# Study Guide: A Nanobody Against a DUF4265 Domain-Containing Protein

The target is a DUF4265 domain-containing protein from Pseudonocardiaceae.

Target sequence: MGEPEQLFKVIFDLPKRSPTWPPYATEGLWAERVGVDTVRLRNVPFYARGVAFRDTVRVRVDLEREKLVFVERVAESGYSTVRLIVDDAAVAVVEAVLDAADCWWEIDNTGLLWAVGVPPEVDYAALRQELLRLRVEAGIDLEEGVLGGGHRRSDVG

Starting nanobody, numbered sequentially from its first residue: QVQLVESGGGLVQAGGSLRLSCAASGISLRFAVLAWYRQDPGKQRALVARILFNGAADYDDSVKGRFTISRDNAKNTVHLQMNSLKPEDTAVYYCNAYDMSTDTDYWGQGTQVTVSS

Here is the predicted structure of the unmutated complex.
């Protein structure tokens, strides 16, 4: 039985995009140390934008909160962050689509908000097309939190 | 086009009740974050109540226990049940829907609530 990697919680301040969203002031993500003031993210954000699973980020110690706090992204992993709102009736079909694409996903405590990590080797244009089809047919909604370099909008050729 | 239309405002005596309703067209409220705001003359709109897509609700302290926000996704509506009304609840109330997928807020025209002592 191997010892788990030492993980630290990194606090991301969440600027309001709307007066009601996101519903929290901060989000904590688990991360592992990779340098003096840098960590690699070990889960997918539900709310934070601009970061993805396995990105390397700079942190600082916030003495008043006694927490590590996000400063900036220093290296992208190539993963994309996509969020879905998934009704109970759509769960099985969404899981099938995400499994087929070898995505990593986490589900919040309500069961409705899914945070999806899309691996860099995935054809995101094809995955996105499937998810948009489900948006119409199965009752989901979709938000792109950040796209990795191989997933950014360019012609897929 | 997206449209939110409030109804149910009016004049009511202190201690009374009103039920505000907001009907949406051009947008499904099913995945929206829904809210009611109030606006006093010369002030910015202030959040009164918010309800998430899972039904989880949060309230300004001044209305907790008296007001209840609810959503009816089948009818594409959001409501604010206002009980034990006080003169200080007098304001224009606005319906708001935030659509996460387009990062867009939509607002109703507002409905006047007046509570007489």
């Amino acid at each position: 039985m191997g010892e788990p990697e030492q993980l630290f919680k990194v606090i991301f301040d969440l600027p309001k995009r709307s007066p009601t969203w996101p519903p929290y002031a901060t989000e904590g993500l688990w991360a592992e140390r990779v340098g003096v003031d840098t960590v690699r993210l070990r889960n997918v954000p539900f709310y934070a934008r601009g970061v993805a699973f396995r990105d390397t980020v700079r942190v600082r110690v916030d003495l008043e909160r006694e927490k590590l706090v996000f400063v900036e992204r220093v290296a992208e992993s190539g993963y994309s962050t996509v969020r879905l709102i998934v009704d109970d009736a759509a769960v099985a079909v969404v899981e099938a689509v995400l499994d087929a694409a070898d995505c990593w996903w986490e589900i919040d405590n309500t069961g409705l908000l899914w945070a999806v990590g899309v691996p860099p080797e995935v054809d995101y244009a094809a995955l996105r097309q499937e998810l948009l089809r489900l948006r119409v047919e199965a009752g989901i909604d979709l938000e792109e939190g950040v796209l990795g370099g191989g997933h950014r909008r360019s012609d897929v050729g | 086009q997206v449209q939110l239309v409030e109804s149910g405002g009016g004049l009511v005596q202190a201690g009374g009740s009103l039920r505000l309703s907001c009907a949406a067209s051009g947008i499904s409220l099913r995945f929206a974050v829904l809210a009611w705001y109030r606006q006093d003359p010369g002030k910015q709109r202030a959040l009164v109540a918010r309800i998430l897509f899972n039904g989880a609700a949060d309230y300004d302290d001044s209305v907790k226990g008296r007001f209840t926000i609810s959503r009816d996704n089948a009818k594409n509506t959001v409501h604010l049940q206002m009980n034990s009304l006080k003169p200080e609840d007098t304001a224009v109330y606005y319906c708001n829907a935030y659509d996460m997928s387009t990062d867009t807020d939509y607002w109703g025209q507002g409905t006047q609530v007046t509570v007489s002592s």

Structures and binding changes here are computed, not measured: each verdict reflects how a structure prediction model rates that variant's interface.

## Around Trp21, Thr20 and the loop edges

Is F53Q likely to strengthen binding? The template is, at first, the starting nanobody. Its Phe53, in CDR2, lies against the target's Trp21 and Ile85, and the swap puts a polar amide in place of the aromatic ring.

Result: No, it probably weakens binding, and by a large margin. The model no longer places the variant on the target with confidence, so no new contacts can be read. A likely reason is that, in this template, glutamine cannot replace the ring's greasy contact with Trp21 and Ile85. The template stays as it was.

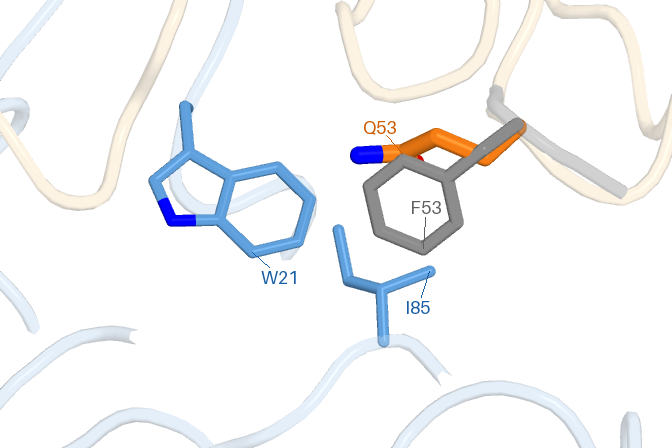
Close-up of F53Q laid onto the earlier design's pose, with the old side chain in gray, the new one in orange and the target's Trp21 and Ile85 in blue. In every panel, a dashed line is a polar contact in that particular model; the description keeps to bonds found in a majority of the models.

Is the S28K variant a poorer binder of the target than the template? Ser28, in CDR1, has no lasting contact with the target. The swap introduces a long, positively charged side chain.

Result: No, it is predicted to be a better binder. Lys28 only grazes the target's Arg135, and since both residues are positively charged, that contact does not explain the gain. S28K joins the template.

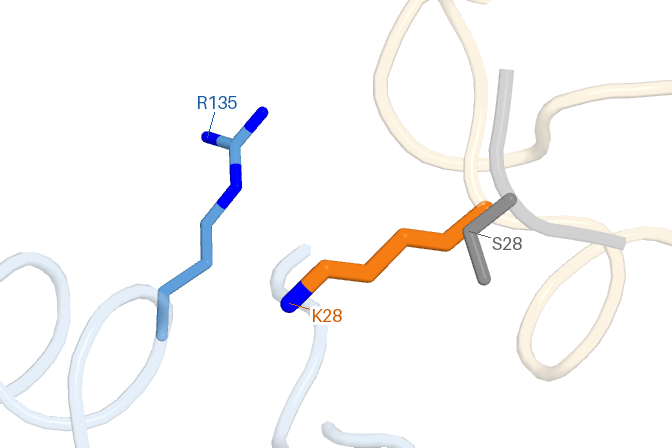
Close-up of S28K, with the target's Arg135.

Does A35S make this binder stickier to the target? Ala35, at the end of CDR1, makes only slight contact with the target's Thr20. The swap adds a single hydroxyl group.

Result: No, less sticky, with a large predicted loss. The model cannot settle on a trustworthy placement for this variant. Ala35 touches so little of the target that its contacts do not explain a drop of this size. The template keeps Ala35.

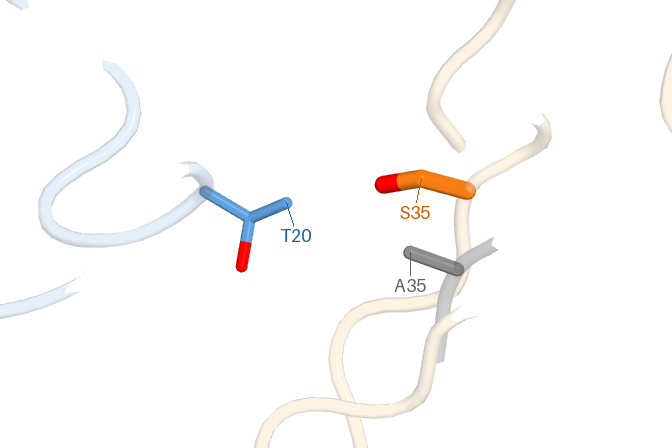
Close-up of A35S, with the target's Thr20.

Is M100L likely to strengthen binding? Met100, in CDR3, rests against the target's Trp21, Ile85 and Glu143. The swap exchanges one flexible hydrophobic side chain for another of similar size.

Result: No, the change is probably neutral. Leu100 meets the same three target residues, which suggests that general hydrophobic bulk matters more here than methionine itself. The template keeps Met100.

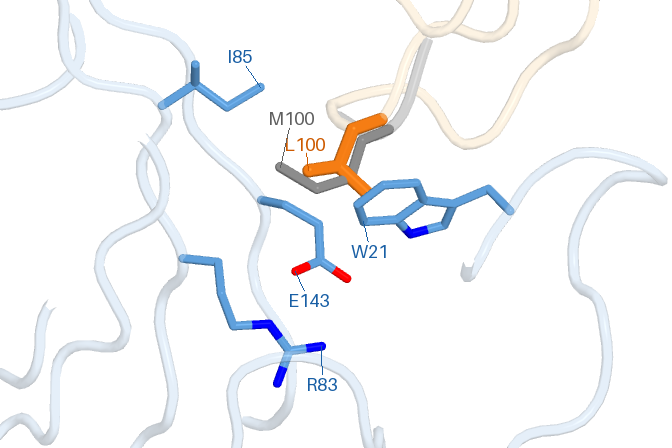
Close-up of M100L, with the target's Trp21, Arg83, Ile85 and Glu143.

Is the R50N variant a poorer binder of the target than the template? Arg50, in CDR2, lies against the target's Thr20, with no acidic partner for its charge. The swap leaves a shorter, neutral, polar side chain.

Result: No, a better binder is expected. Asn50 still meets Thr20, so the contact list alone does not account for the gain. One possibility is that an unpaired positive charge is simply not needed beside this small polar residue. R50N joins S28K in the template.

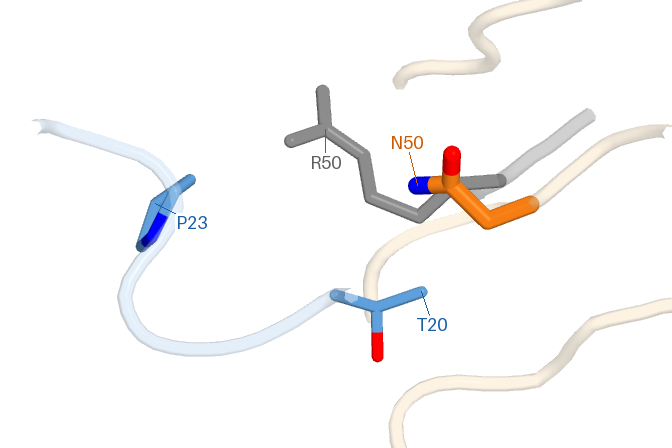
Close-up of R50N, with the target's Thr20 and Pro23.

## The face from Ile85 to Asp141

Does F31N make this binder stickier to the target? Phe31, in CDR1, spreads over the target's Ile85, Gly139, Ile140 and Asp141. The swap replaces its ring with a small polar amide.

Result: No, much less sticky, by the model's estimate. No dependable pose emerges, so asparagine's contacts are unknown. The loss probably reflects the missing aromatic bulk against a surface that includes two isoleucines. The template keeps Phe31.

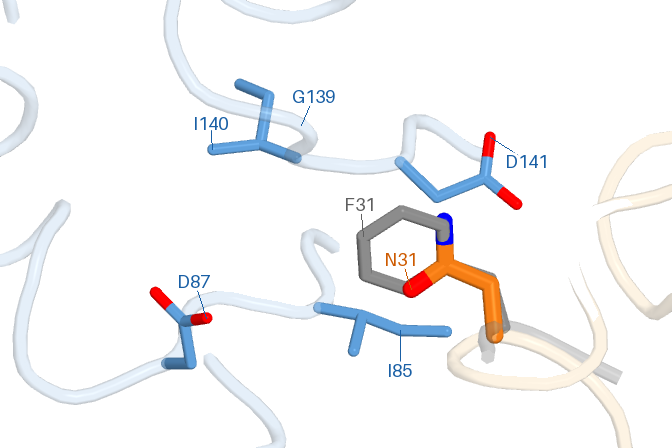
Close-up of F31N, with the target's Ile85, Asp87, Gly139, Ile140 and Asp141.

Is L52V likely to strengthen binding? Leu52, in CDR2, presses against the target's Pro23. Valine is also hydrophobic, but shorter.

Result: No, it probably weakens binding, and severely. Val52 loses Pro23 and has only a passing contact with the target's Trp21. The shorter side chain may not reach the proline. The template keeps Leu52.

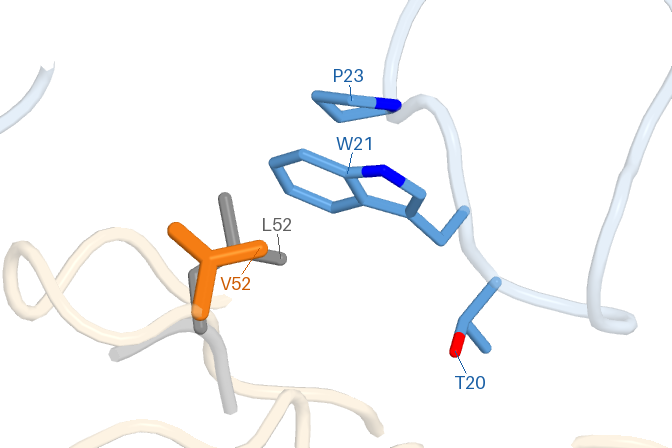
Close-up of L52V, with the target's Thr20, Trp21 and Pro23.

Is the F31S variant a poorer binder of the target than the template? This swap returns to Phe31 and its contacts with Ile85, Gly139, Ile140 and Asp141, now offering a still smaller polar side chain.

Result: Yes, a far poorer binder is predicted. Again the model finds no reliable placement. Serine, like asparagine, lacks the size and hydrophobic surface to cover this patch, which is the likeliest explanation. Phe31 stays in the template.

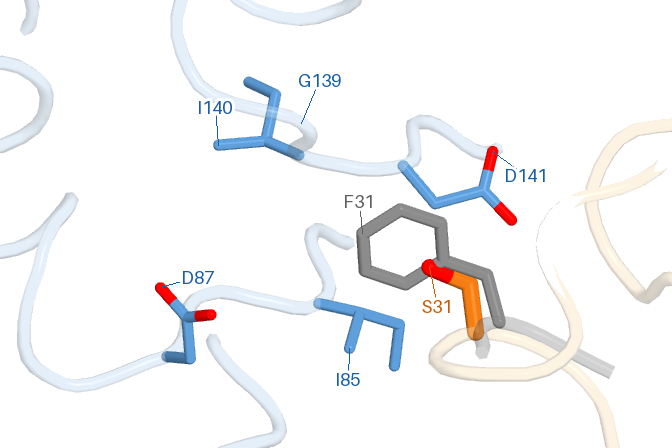
Close-up of F31S, with the target's Ile85, Asp87, Gly139, Ile140 and Asp141.

Does D99S make this binder stickier to the target? Asp99, in CDR3, sits near the target's Asp141, so two negative charges face each other. The swap removes the binder's charge and leaves a small hydroxyl side chain.

Result: Yes, stickier, according to the prediction. Ser99 has no lasting target contact of its own, while the neighboring Met100 now also meets the target's Leu113. Relief of the repulsion between the two acids is a plausible cause. D99S joins the template, alongside S28K and R50N.

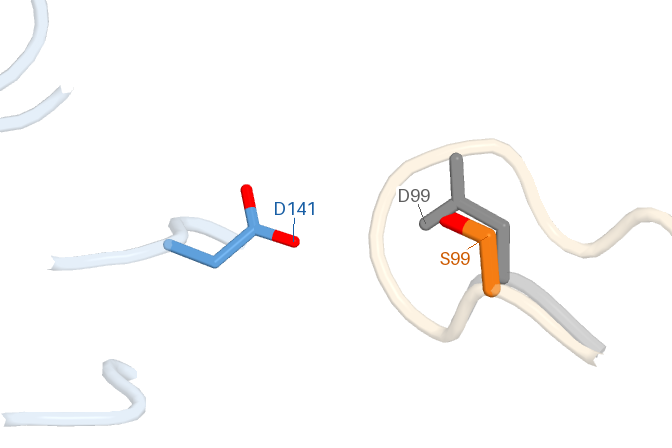
Close-up of D99S, with the target's Asp141.

Is M100I likely to strengthen binding? In the updated template, Met100 reaches the target's Trp21, Arg83, Ile85, Leu113 and Glu143. Isoleucine is hydrophobic too, but branched and less flexible.

Result: No, probably neutral. Ile100 keeps only Trp21 and Glu143, yet the predicted binding hardly moves. The retained hydrophobic contact with Trp21 may be enough to hold it level. The template keeps Met100.

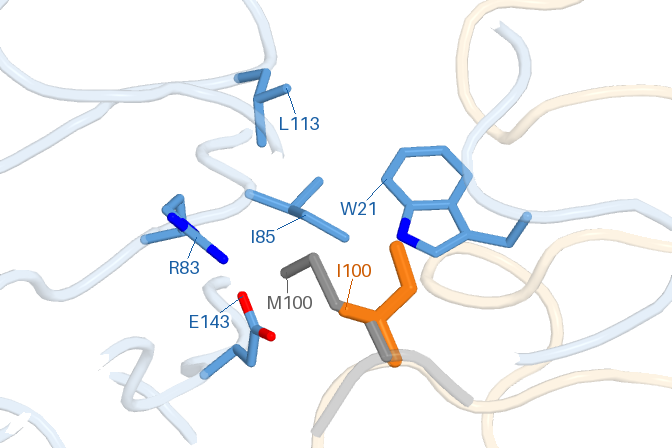
Close-up of M100I, with the target's Trp21, Arg83, Ile85, Leu113 and Glu143.

## The Asp87 edge, Thr20 and Asp141

Is the R30Y variant a poorer binder of the target than the template? Arg30, in CDR1, forms a salt bridge with the target's Asp87. The swap exchanges its positive charge for a bulky aromatic ring.

Result: Yes, a poorer binder is predicted. Tyr30 still lies against Asp87, but without the salt bridge, and the neighboring Phe31 loses its own contact with that residue. The large ring may crowd Phe31. Arg30 stays in the template.

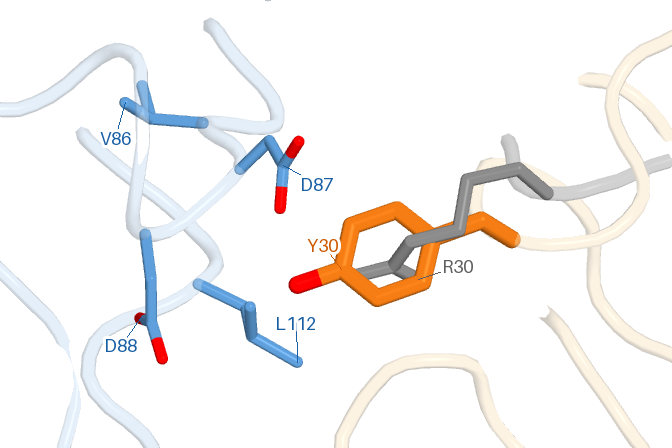
Close-up of R30Y, with the target's Val86, Asp87, Asp88 and Leu112.

Does F31H + N50K + D105T make this binder stickier to the target? Phe31 covers the target's Ile85, Asp87, Gly139, Ile140 and Asp141; Asn50 meets Thr20; and Asp105, in CDR3, hydrogen-bonds to Ser18. The three swaps bring in a smaller polar ring, a positive charge and a short neutral side chain.

Result: No, far less sticky, the model suggests. His31 keeps most of the contacts and adds hydrogen bonds to Asp87 and Asp141. Lys50, however, sits near the target's Lys16, a like charge, and Thr105 has only a faint contact with Ser18. The binder's Leu47 also loses Thr20. Any of these losses could contribute, and the combination cannot say which matters most. None of the three swaps is kept.

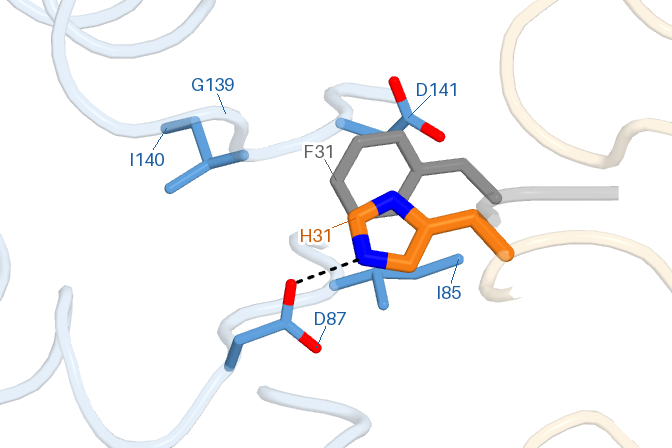
Close-up of F31H from the combined variant, with the target's Ile85, Asp87, Gly139, Ile140 and Asp141.

Is N50P likely to strengthen binding? Asn50 touches the target's Thr20. Proline is compact, rigid and uncharged.

Result: No, probably neutral. Pro50 keeps the Thr20 contact, which fits the idea that a compact, uncharged residue is sufficient here. The template keeps Asn50.

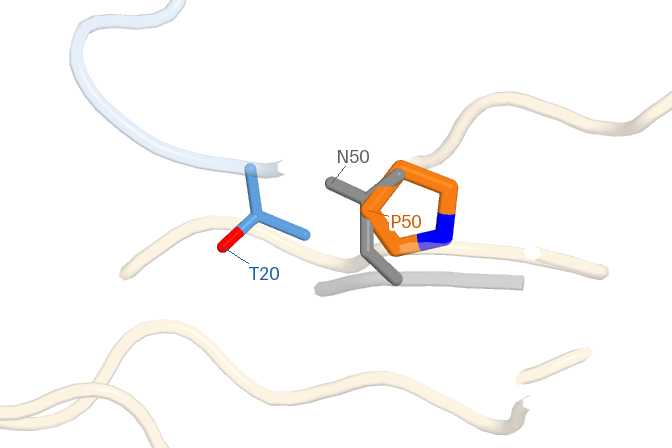
Close-up of N50P, with the target's Thr20.

Is the R30I + F53Q + A56V variant a poorer binder of the target than the template? Arg30 has its salt bridge with Asp87, Phe53 its contacts with Trp21 and Ile85, and Ala56, in CDR2, no lasting target contact. The swaps give a hydrophobic side chain, a polar one and a slightly larger hydrophobic one.

Result: No, it is predicted to be a better binder. Ile30 still touches Asp87, Gln53 meets Ile85 and Leu112, and Val56 remains out of steady contact. Nearby, Val33 gains Thr20, Leu52 gains Leu112, and Asn54 hydrogen-bonds to the backbone of Thr110. This rearrangement may offset the lost salt bridge and ring, but the credit cannot be divided among the swaps. All three join the template.

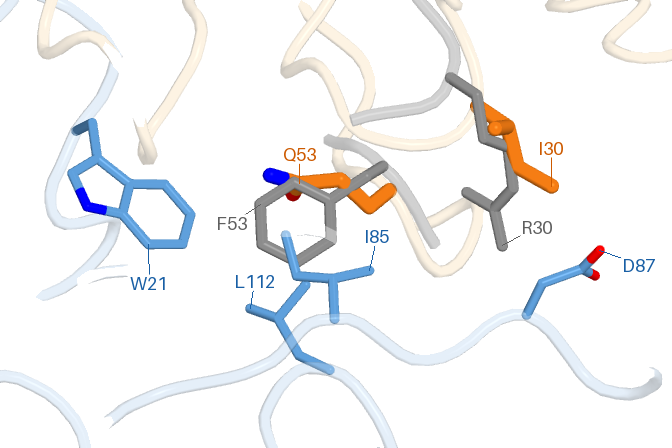
Close-up of F53Q and R30I from the combined variant, with the target's Trp21, Ile85, Asp87 and Leu112.

Does S99W make this binder stickier to the target? Ser99, in CDR3, now makes slight contact with the target's Asp141. The swap installs the largest natural side chain.

Result: No, much less sticky, by prediction. Trp99 makes no more of Asp141 than serine does, while Ile30 loses Asp87, Leu52 loses Leu112 and Gln53 loses Ile85. The added bulk probably disturbs its surroundings without earning a contact in return. The template keeps Ser99.

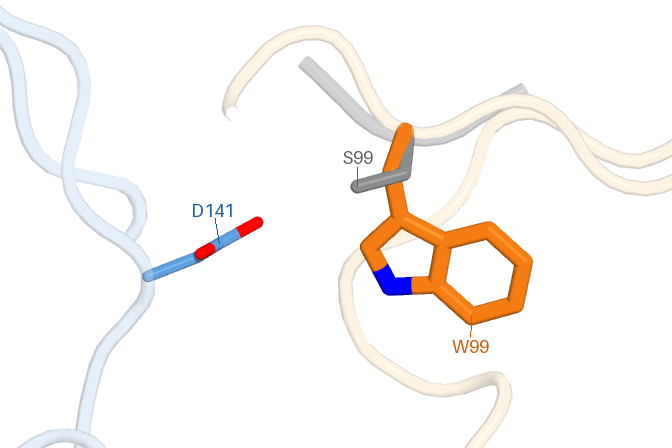
Close-up of S99W, with the target's Asp141.

## The complete interface

The best design overall is the R30I + F53Q + A56V variant, which also carries S28K, R50N and D99S. It is predicted to bind far better than the starting nanobody.

Final sequence: QVQLVESGGGLVQAGGSLRLSCAASGIKLIFAVLAWYRQDPGKQRALVANILQNGVADYDDSVKGRFTISRDNAKNTVHLQMNSLKPEDTAVYYCNAYSMSTDTDYWGQGTQVTVSS

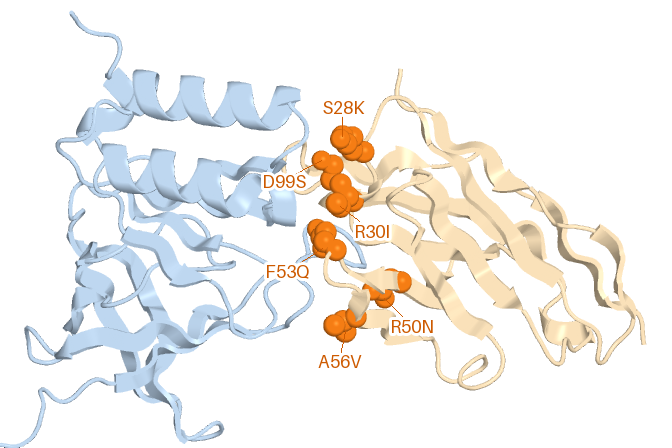
The whole final complex, with the target in pale blue, the binder in pale orange and the side chains that differ from the start as orange spheres.

## What this target wants from a binder

The predictions favor a large aromatic at position 31, over Ile85, Ile140 and their neighbors. Asparagine and serine both fare badly there; histidine was tried only in company, so its own effect is unclear. Position 100 needs hydrophobic bulk against Trp21, and methionine, leucine and isoleucine serve about equally well. Position 52 favors leucine, long enough to reach Pro23, over valine.

Near Thr20, position 50 suits a compact, uncharged residue, while position 35 is best left as alanine. Position 99, close to Asp141, favors a small neutral side chain: avoid both negative charge and great bulk. Lysine at position 28 is expected to help, though its contacts do not show why.

Positions 30 and 53 depend on context. Tyrosine at 30 looks unfavorable, while isoleucine is accepted alongside F53Q and A56V. F53Q alone looks harmful in the starting nanobody, yet it belongs to the best combination. In CDR3, the final model also has Ser101 hydrogen-bonding to Asp141, Asp103 pairing with Arg17, and Asp105 hydrogen-bonding to Ser18. These polar contacts seem worth keeping, though none was tested alone.